# Exploring a nanobody interface with a tail terminator

The target is the tail terminator from Leucobacter komagatae: MSIRAQLGADLEAALPERKFRVVPHLGAVDRLAKPLVQLEQGTVSPSPGASGLRNVGVRVHVVTHLDGITEAAEDAVDALVLEVLDALESLRYLIVGTATKEVWGDTHLSYVIETDTLTRKVQP

The starting binder is a 114-residue nanobody: QVQLVESGGGLVQVGGSLRLSCVVSGSTALLPAIGWYRQAPGKRREMVADIVGIDDINYAGSVKGRFTISRDNAKKTSYLQMNNVKPEDTGVYYCRLERRPEYWGQGTQVTVSS

Structure prediction before any mutation:
């Protein structure tokens, strides 16, 4: 199971039931019936201080289901990101970093949360 | 401040069992890479077992099948269950948390006697 798939399953279990759609990959964002969380493995880098390990950066996109850049959409996404941050911080294998506000597909307010975990190098 | 405290070491007879504990304090990231190492007199410190990321567990060949590493995320604790111990398992056992920088405990002595 990929890091994205495992993180997606764990995050969905930690979030309020049926409130979020959690997708362990990037994809087109069209009409949304409920808030969306998408997972992107954005970086793979050396792990400082430890041979045999790699740092894996996973960007967590939190996208409001409300269309447009409005006060209501901004209030919604600001509340949503706090819920997602709480759930991510409950996952004991993640280092949770900064959440930054963005616009997804020119039509939805969102946050991108930087997270990191470690994985083992493949030995020959 | 991140601190690691090992416990559970002591004297154990050949073929016996012992459980080591490592309590981690001062970190909310908990245990992204936690492991156990050991050092016998006159030898280099060697890896015994570790857990990396999402439950990627590895064992040294000399302990595979006899030792089990685990973690309890709620207690911020890693365990090393040592079964069927042998004289070559004698040494100081250290826990290590990989973060920036890495952190080590002070070690706990394990002595296997006949």
């Amino acid at each position: 199971m990929s890091i994205r798939a495992q993180l997606g399953a764990d995050l969905e279990a930690a979030l309020p039931e049926r409130k979020f759609r959690v997708v362990p990959h990037l994809g087109a964002v069209d009409r949304l019936a409920k808030p969306l969380v998408q997972l992107e493995q954005g970086t793979v880098s050396p792990s400082p201080g430890a041979s045999g390990l790699r740092n894996v950066g996973v960007r967590v996109h939190v996208v409001t289901h409300l269309d447009g850049i409005t006060e209501a959409a901004e209030d919604a996404v600001d509340a949503l990101v706090l819920e997602v941050l709480d759930a991510l911080e409950s996952l004991r294998y993640l280092i949770v970093g900064t959440a930054t506000k963005e616009v997804w597909g020119d039509t939805h307010l969102s946050y991108v949360i930087e997270t990191d975990t470690l994985t083992r190098k493949v030995q020959p | 401040q991140v601190q690691l405290v090992e416990s559970g070491g002591g004297l154990v007879q050949v073929g016996g069992s012992l459980r080591l504990s490592c309590v981690v304090s001062g970190s909310t990231a908990l245990l992204p890479a936690i492991g156990w190492y050991r050092q016998a007199p006159g030898k280099r410190r060697e890896m015994v077992a570790d857990i990396v990321g999402i439950d990627d567990i590895n064992y040294a060949g000399s302990v595979k099948g006899r030792f089990t590493i685990s973690r309890d995320n709620a207690k911020k604790t890693s365990y090393l269950q040592m079964n069927n111990v042998k004289p070559e398992d004698t040494g100081v056992y250290y826990c290590r948390l990989e973060r920036r920088p890495e952190y080590w405990g002070q070690g706990t002595q394990v002595t296997v006697s006949s």

The site combines target strand residues Ile95 to Gly97 and Thr117 to Thr119 with neighbouring loops and helices. It offers hydrophobic side chains such as Leu7, Tyr93 and Leu118, positive charges at Arg92 and Arg120, and a loop of small residues around Gly49. Numbering is sequential along each chain, with no antibody scheme.

Every structure and outcome here reflects a model's prediction of the interface, not a laboratory measurement. Each variant is built on and compared with the incumbent, the best design so far. Initially that is the starting nanobody, which cannot be placed reliably on the target.

## Gly53Asp

Problem: Would the Gly53Asp variant bind the target better or worse than the incumbent?

Solution: Worse, by prediction. The replacement adds a charge and restricts the backbone in CDR2, the second of the nanobody's three binding loops. Neither version docks convincingly, so contacts cannot explain the result.

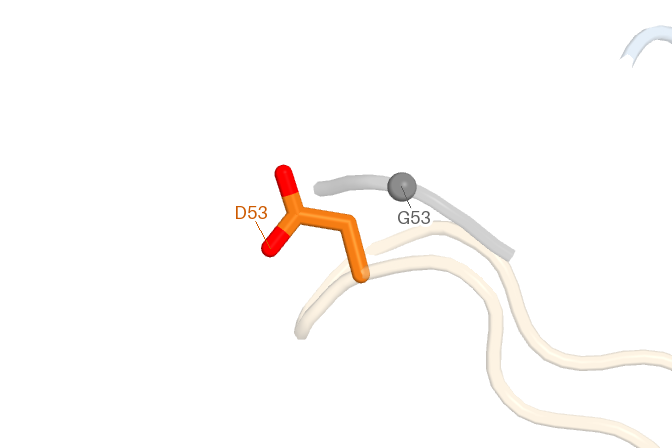
Gly53Asp, with the old binder laid onto the new pose: the old side chain is gray and the new orange, while target residues, otherwise blue, are too distant to draw. Here and below, any dashes link polar atoms that lie close in one sampled model; the text counts only contacts that most of the models share.

## Leu30Gln + Asp50Glu

Problem: If Leu30Gln + Asp50Glu were made, would binding suffer?

Solution: Yes, binding is predicted to suffer. A CDR1 leucine turns polar and a CDR2 acid grows by one carbon. The placement stays uncertain, and neither replacement can be blamed alone.

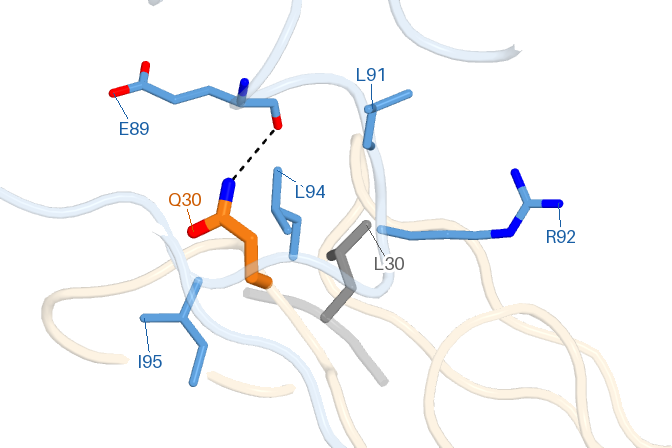
Leu30Gln beside target Glu89, Leu91, Arg92, Leu94 and Ile95.

## Leu31Phe + Asp50His

Problem: What does Leu31Phe + Asp50His do to complex formation?

Solution: Complex formation is predicted to be disfavoured. CDR1 and CDR2 each gain a ring, and CDR2 loses a negative charge, but no dependable interface emerges to interpret.

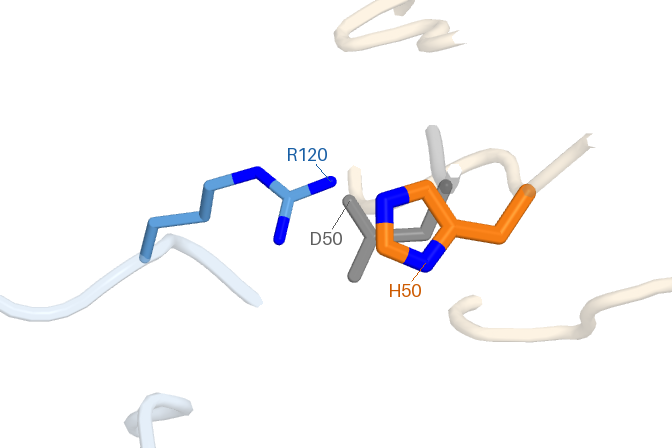
Asp50His beside target Arg120.

## Leu31Gln + Asp50Asn

Problem: Is Leu31Gln + Asp50Asn bad news for binding?

Solution: Yes, the prediction is bad news. The same two positions now carry neutral amides, with asparagine keeping aspartate's shape but not its charge. How this variant meets the target remains unresolved.

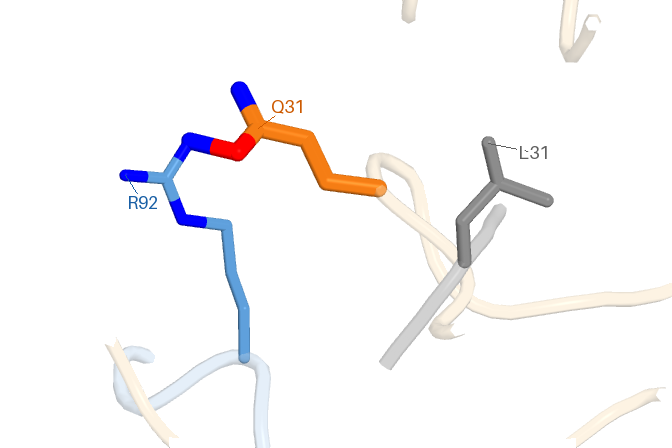
Leu31Gln near target Arg92, with the old binder laid onto the new pose.

## Asp50Glu + Ile54Thr

Problem: Does Asp50Glu + Ile54Thr sacrifice binding strength?

Solution: Yes, predicted strength drops. Within CDR2, the acid lengthens and a hydrophobic side chain becomes smaller and more polar. The modelled complex is too uncertain to suggest which matters.

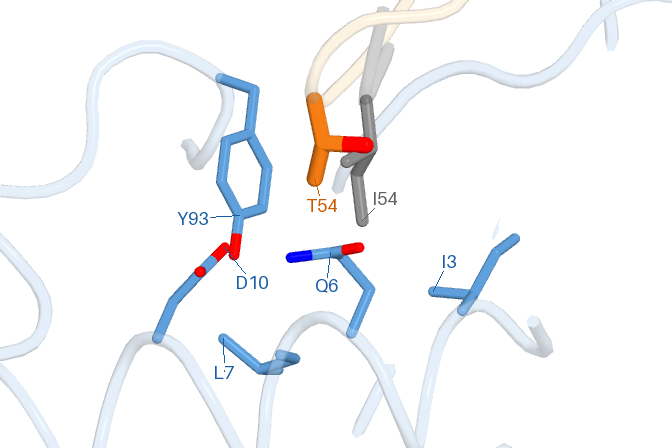
Ile54Thr beside target Ile3, Gln6, Leu7, Asp10 and Tyr93.

## Val52Gln

Problem: Would Val52Gln bind better or worse than the incumbent?

Solution: It is expected to bind worse. A compact hydrophobic residue in CDR2 becomes a flexible amide. Burying a polar group can be costly, though without a trustworthy structure that is only a guess.

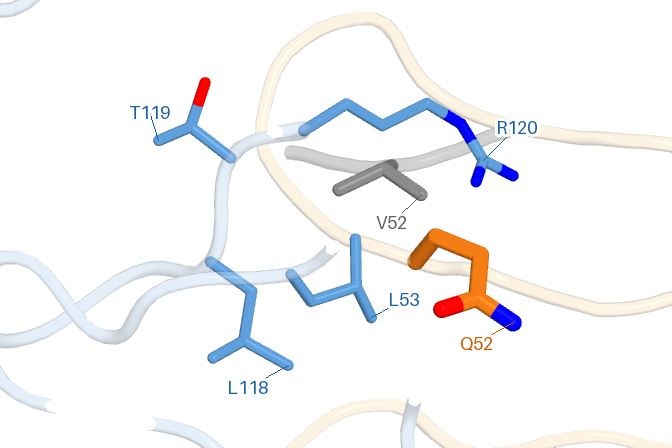
Val52Gln beside target Leu53, Leu118, Thr119 and Arg120.

## Gly53Leu

Problem: If Gly53Leu were made, would binding suffer?

Solution: Yes, computed binding suffers, and the docking is still unsettled. Both a charged and a hydrophobic replacement lose here, suggesting that CDR2 needs glycine's small size or backbone freedom.

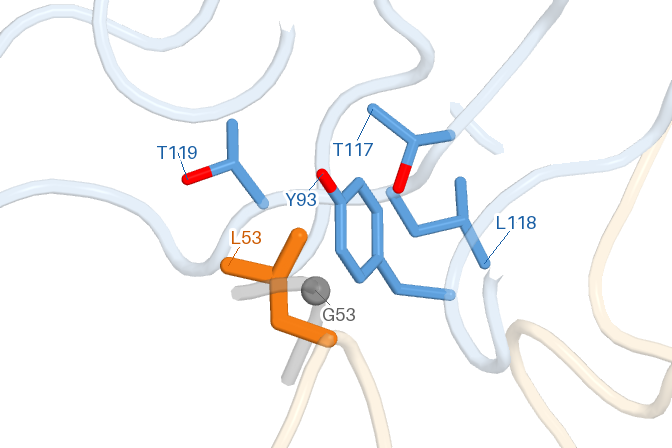
Gly53Leu beside target Tyr93, Thr117, Leu118 and Thr119.

## Leu30Ser

Problem: How does Leu30Ser affect complex formation?

Solution: Complex formation is predicted to be strongly favoured, and this variant becomes the incumbent. Where the leucine version has no reliable placement, Ser30 in CDR1 rests against target Arg92 and hydrogen-bonds to the backbone of target Leu94.

A small hydroxyl-bearing side chain plausibly lets the loop approach backbone that leucine would crowd and could not bond with. The earlier glutamine may be too long for this, although its accompanying replacement clouds the comparison.

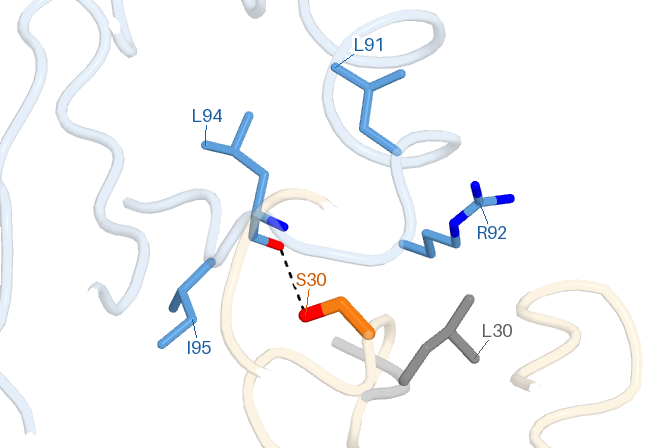
Leu30Ser beside target Leu91, Arg92, Leu94 and Ile95.

## Asp50Ser

Problem: Is Asp50Ser bad news for binding?

Solution: Yes, predicted binding is far worse. In the incumbent, CDR2's Asp50 forms a salt bridge with target Arg120. With serine, the whole nanobody loses its well-defined placement. Because the replacement comes alone, it suggests that this charge pair helps anchor the interface.

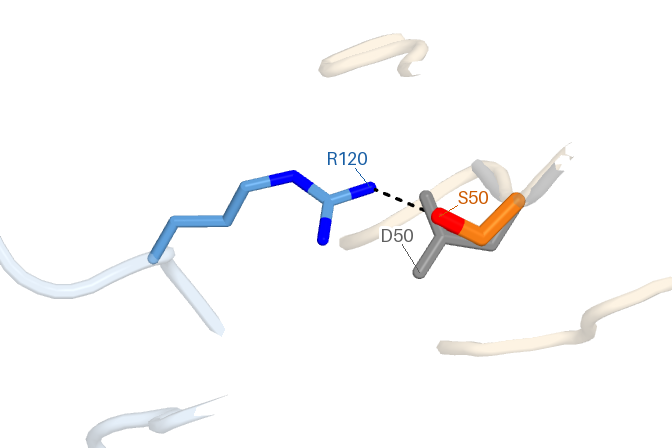
Asp50Ser beside target Arg120.

## Ala33Leu + Gly53Ser

Problem: Does Ala33Leu + Gly53Ser sacrifice binding strength?

Solution: Yes, the predicted loss is large. Ala33 in CDR1 grazes target Leu53 and Leu118, while binder Gly53 brushes target Tyr93, Thr117 and Leu118. With both enlarged, no convincing complex remains. There may be little spare room here, which would fit the other losses at Gly53, but the blame cannot be divided.

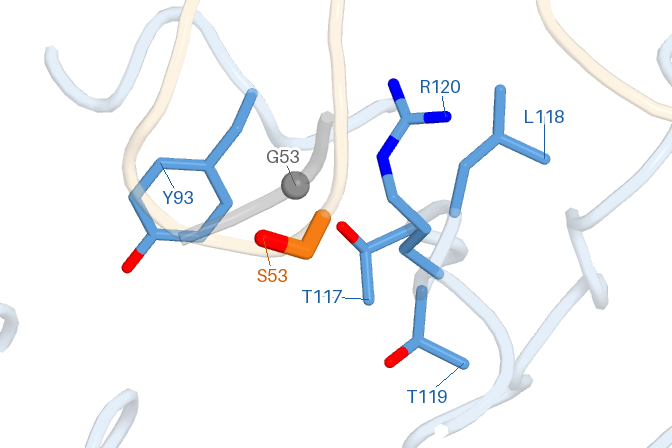
Gly53Ser beside target Tyr93 and Thr117 to Arg120.

## Ile54Met + Arg99Tyr

Problem: Would Ile54Met + Arg99Tyr bind better or worse than the incumbent?

Solution: Better, by prediction, and both replacements carry forward. Ile54 in CDR2 lies against target Ile3, Gln6 and Tyr93. Methionine keeps those partners and also reaches Leu7, perhaps because its longer, unbranched chain follows the helix surface more closely.

In CDR3, Tyr99 leans on target Ile95 just as arginine does. Neighbouring binder Glu98 gains a hydrogen bond to the backbone of target Gly49 and loses its packing with target Ala50. Either replacement, or both, could account for the improvement.

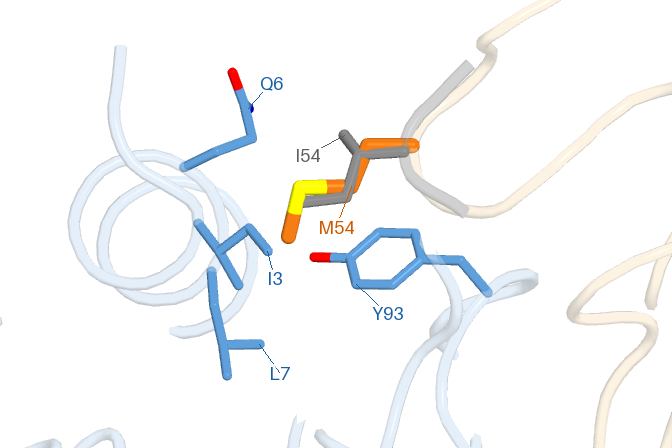
Ile54Met beside target Ile3, Gln6, Leu7 and Tyr93.

## Glu98Tyr + Glu102Asp

Problem: If Glu98Tyr + Glu102Asp were made, would binding suffer?

Solution: Yes, modelled binding suffers. Glu98 in CDR3 hydrogen-bonds to target Ser47 and the Gly49 backbone, and sits against Gly49 and Leu118. Tyrosine trades all this for contact with target Leu53. Binder position 102 moves from skimming Gly49 to closer contact.

Elsewhere, binder Arg100 gains a hydrogen bond to target Asn55 but leaves Ile95, and binder Pro32 loses its packing with target Tyr93. The loop's polar groups probably suit a carboxylate better than a bulky ring, though Asp102 may contribute.

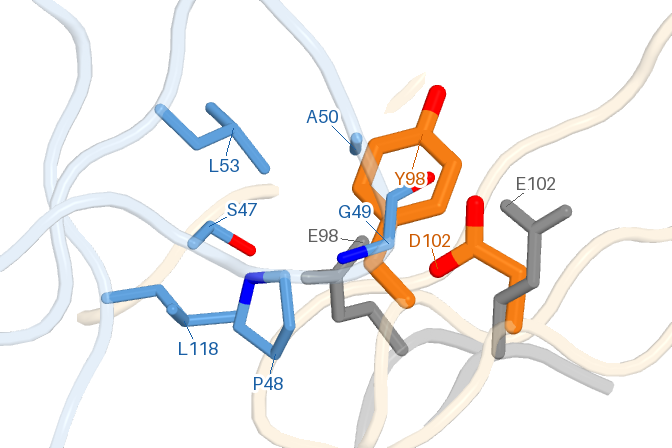
Glu98Tyr + Glu102Asp beside target Ser47 to Ala50, Leu53 and Leu118.

## Pro32Leu + Arg96Asn

Problem: What does Pro32Leu + Arg96Asn do to complex formation?

Solution: Complex formation is predicted to be strongly disfavoured. Leucine in CDR1 retains proline's contacts with target Tyr93 and Ile95 and adds Thr117 and Leu118. In CDR3, Arg96 lightly meets target Gly49 and Ala50, whereas asparagine finds no lasting partner. Binder Tyr99 and Pro101 pick up target Leu118 and Gly49, respectively.

However, binder Ser30 loses its hold on target Arg92 and Leu94, and binder Leu31 loses its backbone-to-backbone hydrogen bond with Arg92. Proline's rigidity may shape CDR1 for these interactions, and extra packing apparently cannot compensate. The effect of Arg96Asn is not isolated.

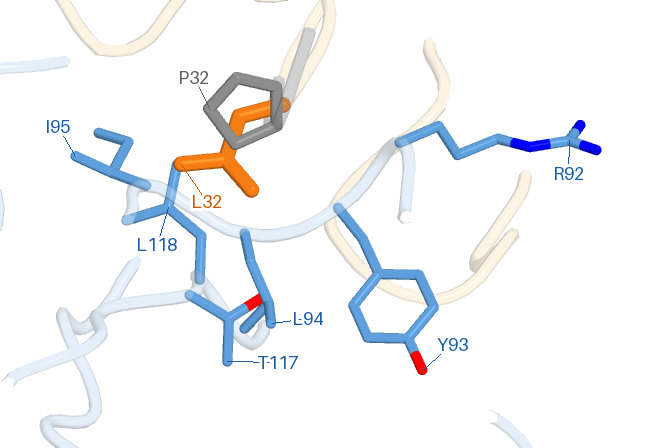
Pro32Leu beside target Arg92 to Ile95, Thr117 and Leu118.

## Asp50Glu + Tyr99Ile

Problem: Is Asp50Glu + Tyr99Ile bad news for binding?

Solution: Yes, binding is expected to weaken. Binder Glu50 preserves the salt bridge to target Arg120 and adds packing against it, while Ile99 takes over tyrosine's contact with target Ile95. These contacts do not explain the loss.

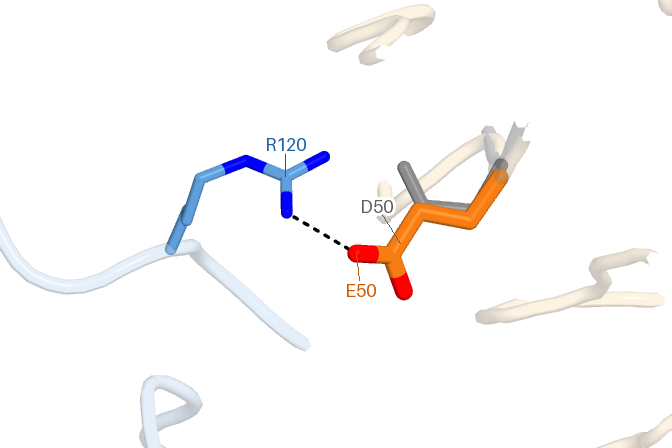
Asp50Glu beside target Arg120.

## Leu31Met + Pro101Gly

Problem: Does Leu31Met + Pro101Gly sacrifice binding strength?

Solution: No, predicted strength improves, and both replacements join the incumbent. Met31 in CDR1 keeps leucine's backbone hydrogen bond with target Arg92. In CDR3, Pro101 has no consistent target partner, while glycine just reaches target Pro48.

Binder Glu98 gains a hydrogen bond to target Ser51, although binder Arg100 loses its packing and salt bridge with target Asp116. A more flexible CDR3 may settle better against the target loop, but methionine could also be responsible for the gain.

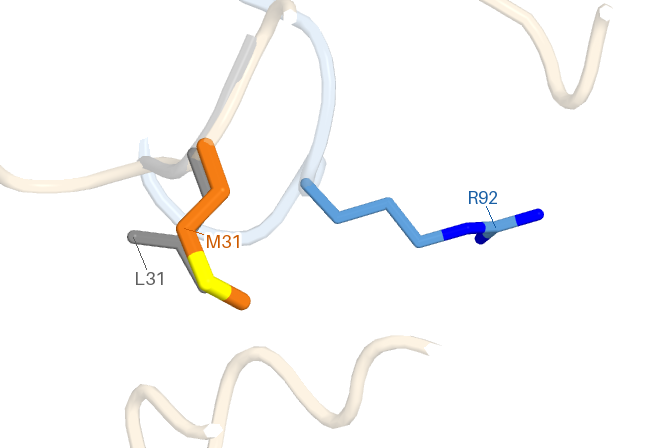
Leu31Met beside target Arg92.

## Asp50Trp + Asp56Glu

Problem: Would Asp50Trp + Asp56Glu bind better or worse than the incumbent?

Solution: Worse, according to the prediction. Both CDR2 aspartates form salt bridges with target Arg120, and Asp56 also presses against it and bonds to it through its own backbone. Trp50 merely grazes target Leu53, while Glu56 hydrogen-bonds to target Thr119 and the Arg120 backbone. Binder Glu98 swaps its bond to target Ser51 for contact with Leu53. Losing both salt bridges is a likely cost.

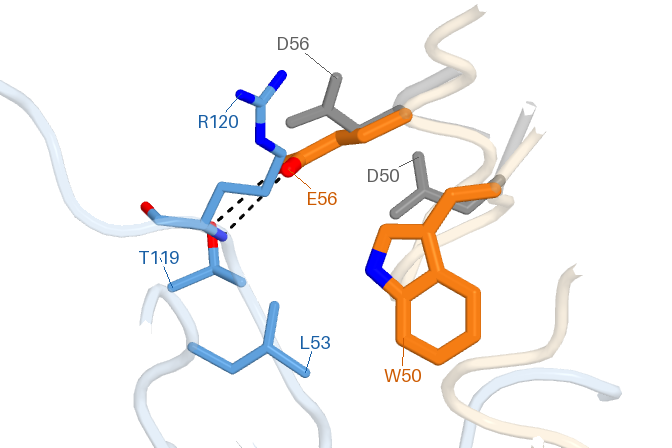
Asp50Trp + Asp56Glu beside target Leu53, Thr119 and Arg120.

## What this target wants

The best design carries Leu30Ser + Leu31Met + Ile54Met + Arg99Tyr + Pro101Gly. It is predicted to bind far better than the start, through a confidently modelled interface.

Its sequence is: QVQLVESGGGLVQVGGSLRLSCVVSGSTASMPAIGWYRQAPGKRREMVADIVGMDDINYAGSVKGRFTISRDNAKKTSYLQMNNVKPEDTGVYYCRLEYRGEYWGQGTQVTVSS

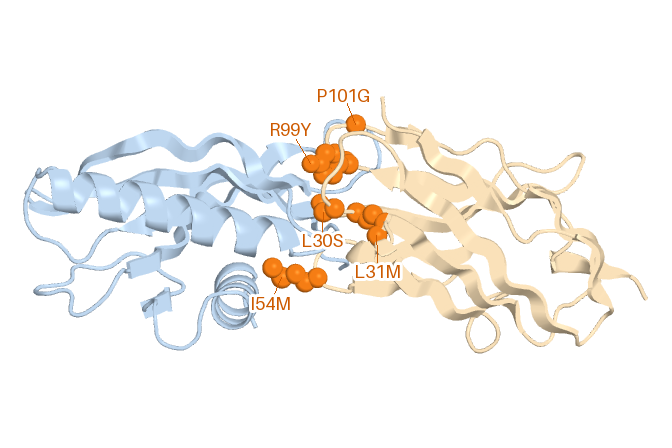
The final complex, with the target pale blue, the binder pale orange and side chains that differ from the start as orange spheres.

In CDR1, the predictions favour a small hydrogen-bonding residue at position 30, the only replacement to win on its own. Position 31 bonds through its backbone, and Pro32 covers target Tyr93, Ile95 and Leu118.

In CDR2, they favour short acids facing the target's arginines: Asp50 and Asp56 for Arg120, and the untested Asp55 for Arg92. Hydrophobic side chains complete this surface, with Val52 against target Leu53 and Leu118, and Met54 reaching the helix at Leu7.

In CDR3, they favour Glu98 for hydrogen bonds to target Ser47, Gly49 and Ser51. Tyr99 against target Ile95 and a flexible Gly101 also fit, though, like both methionines, they succeed only as part of a pair.

The predictions argue against replacing binder Asp50, putting glutamine at 52 or adding a side chain at Gly53. On the less direct evidence of paired replacements, they also discourage bulk at 33, an aromatic ring at 98 and giving up Pro32 for extra packing.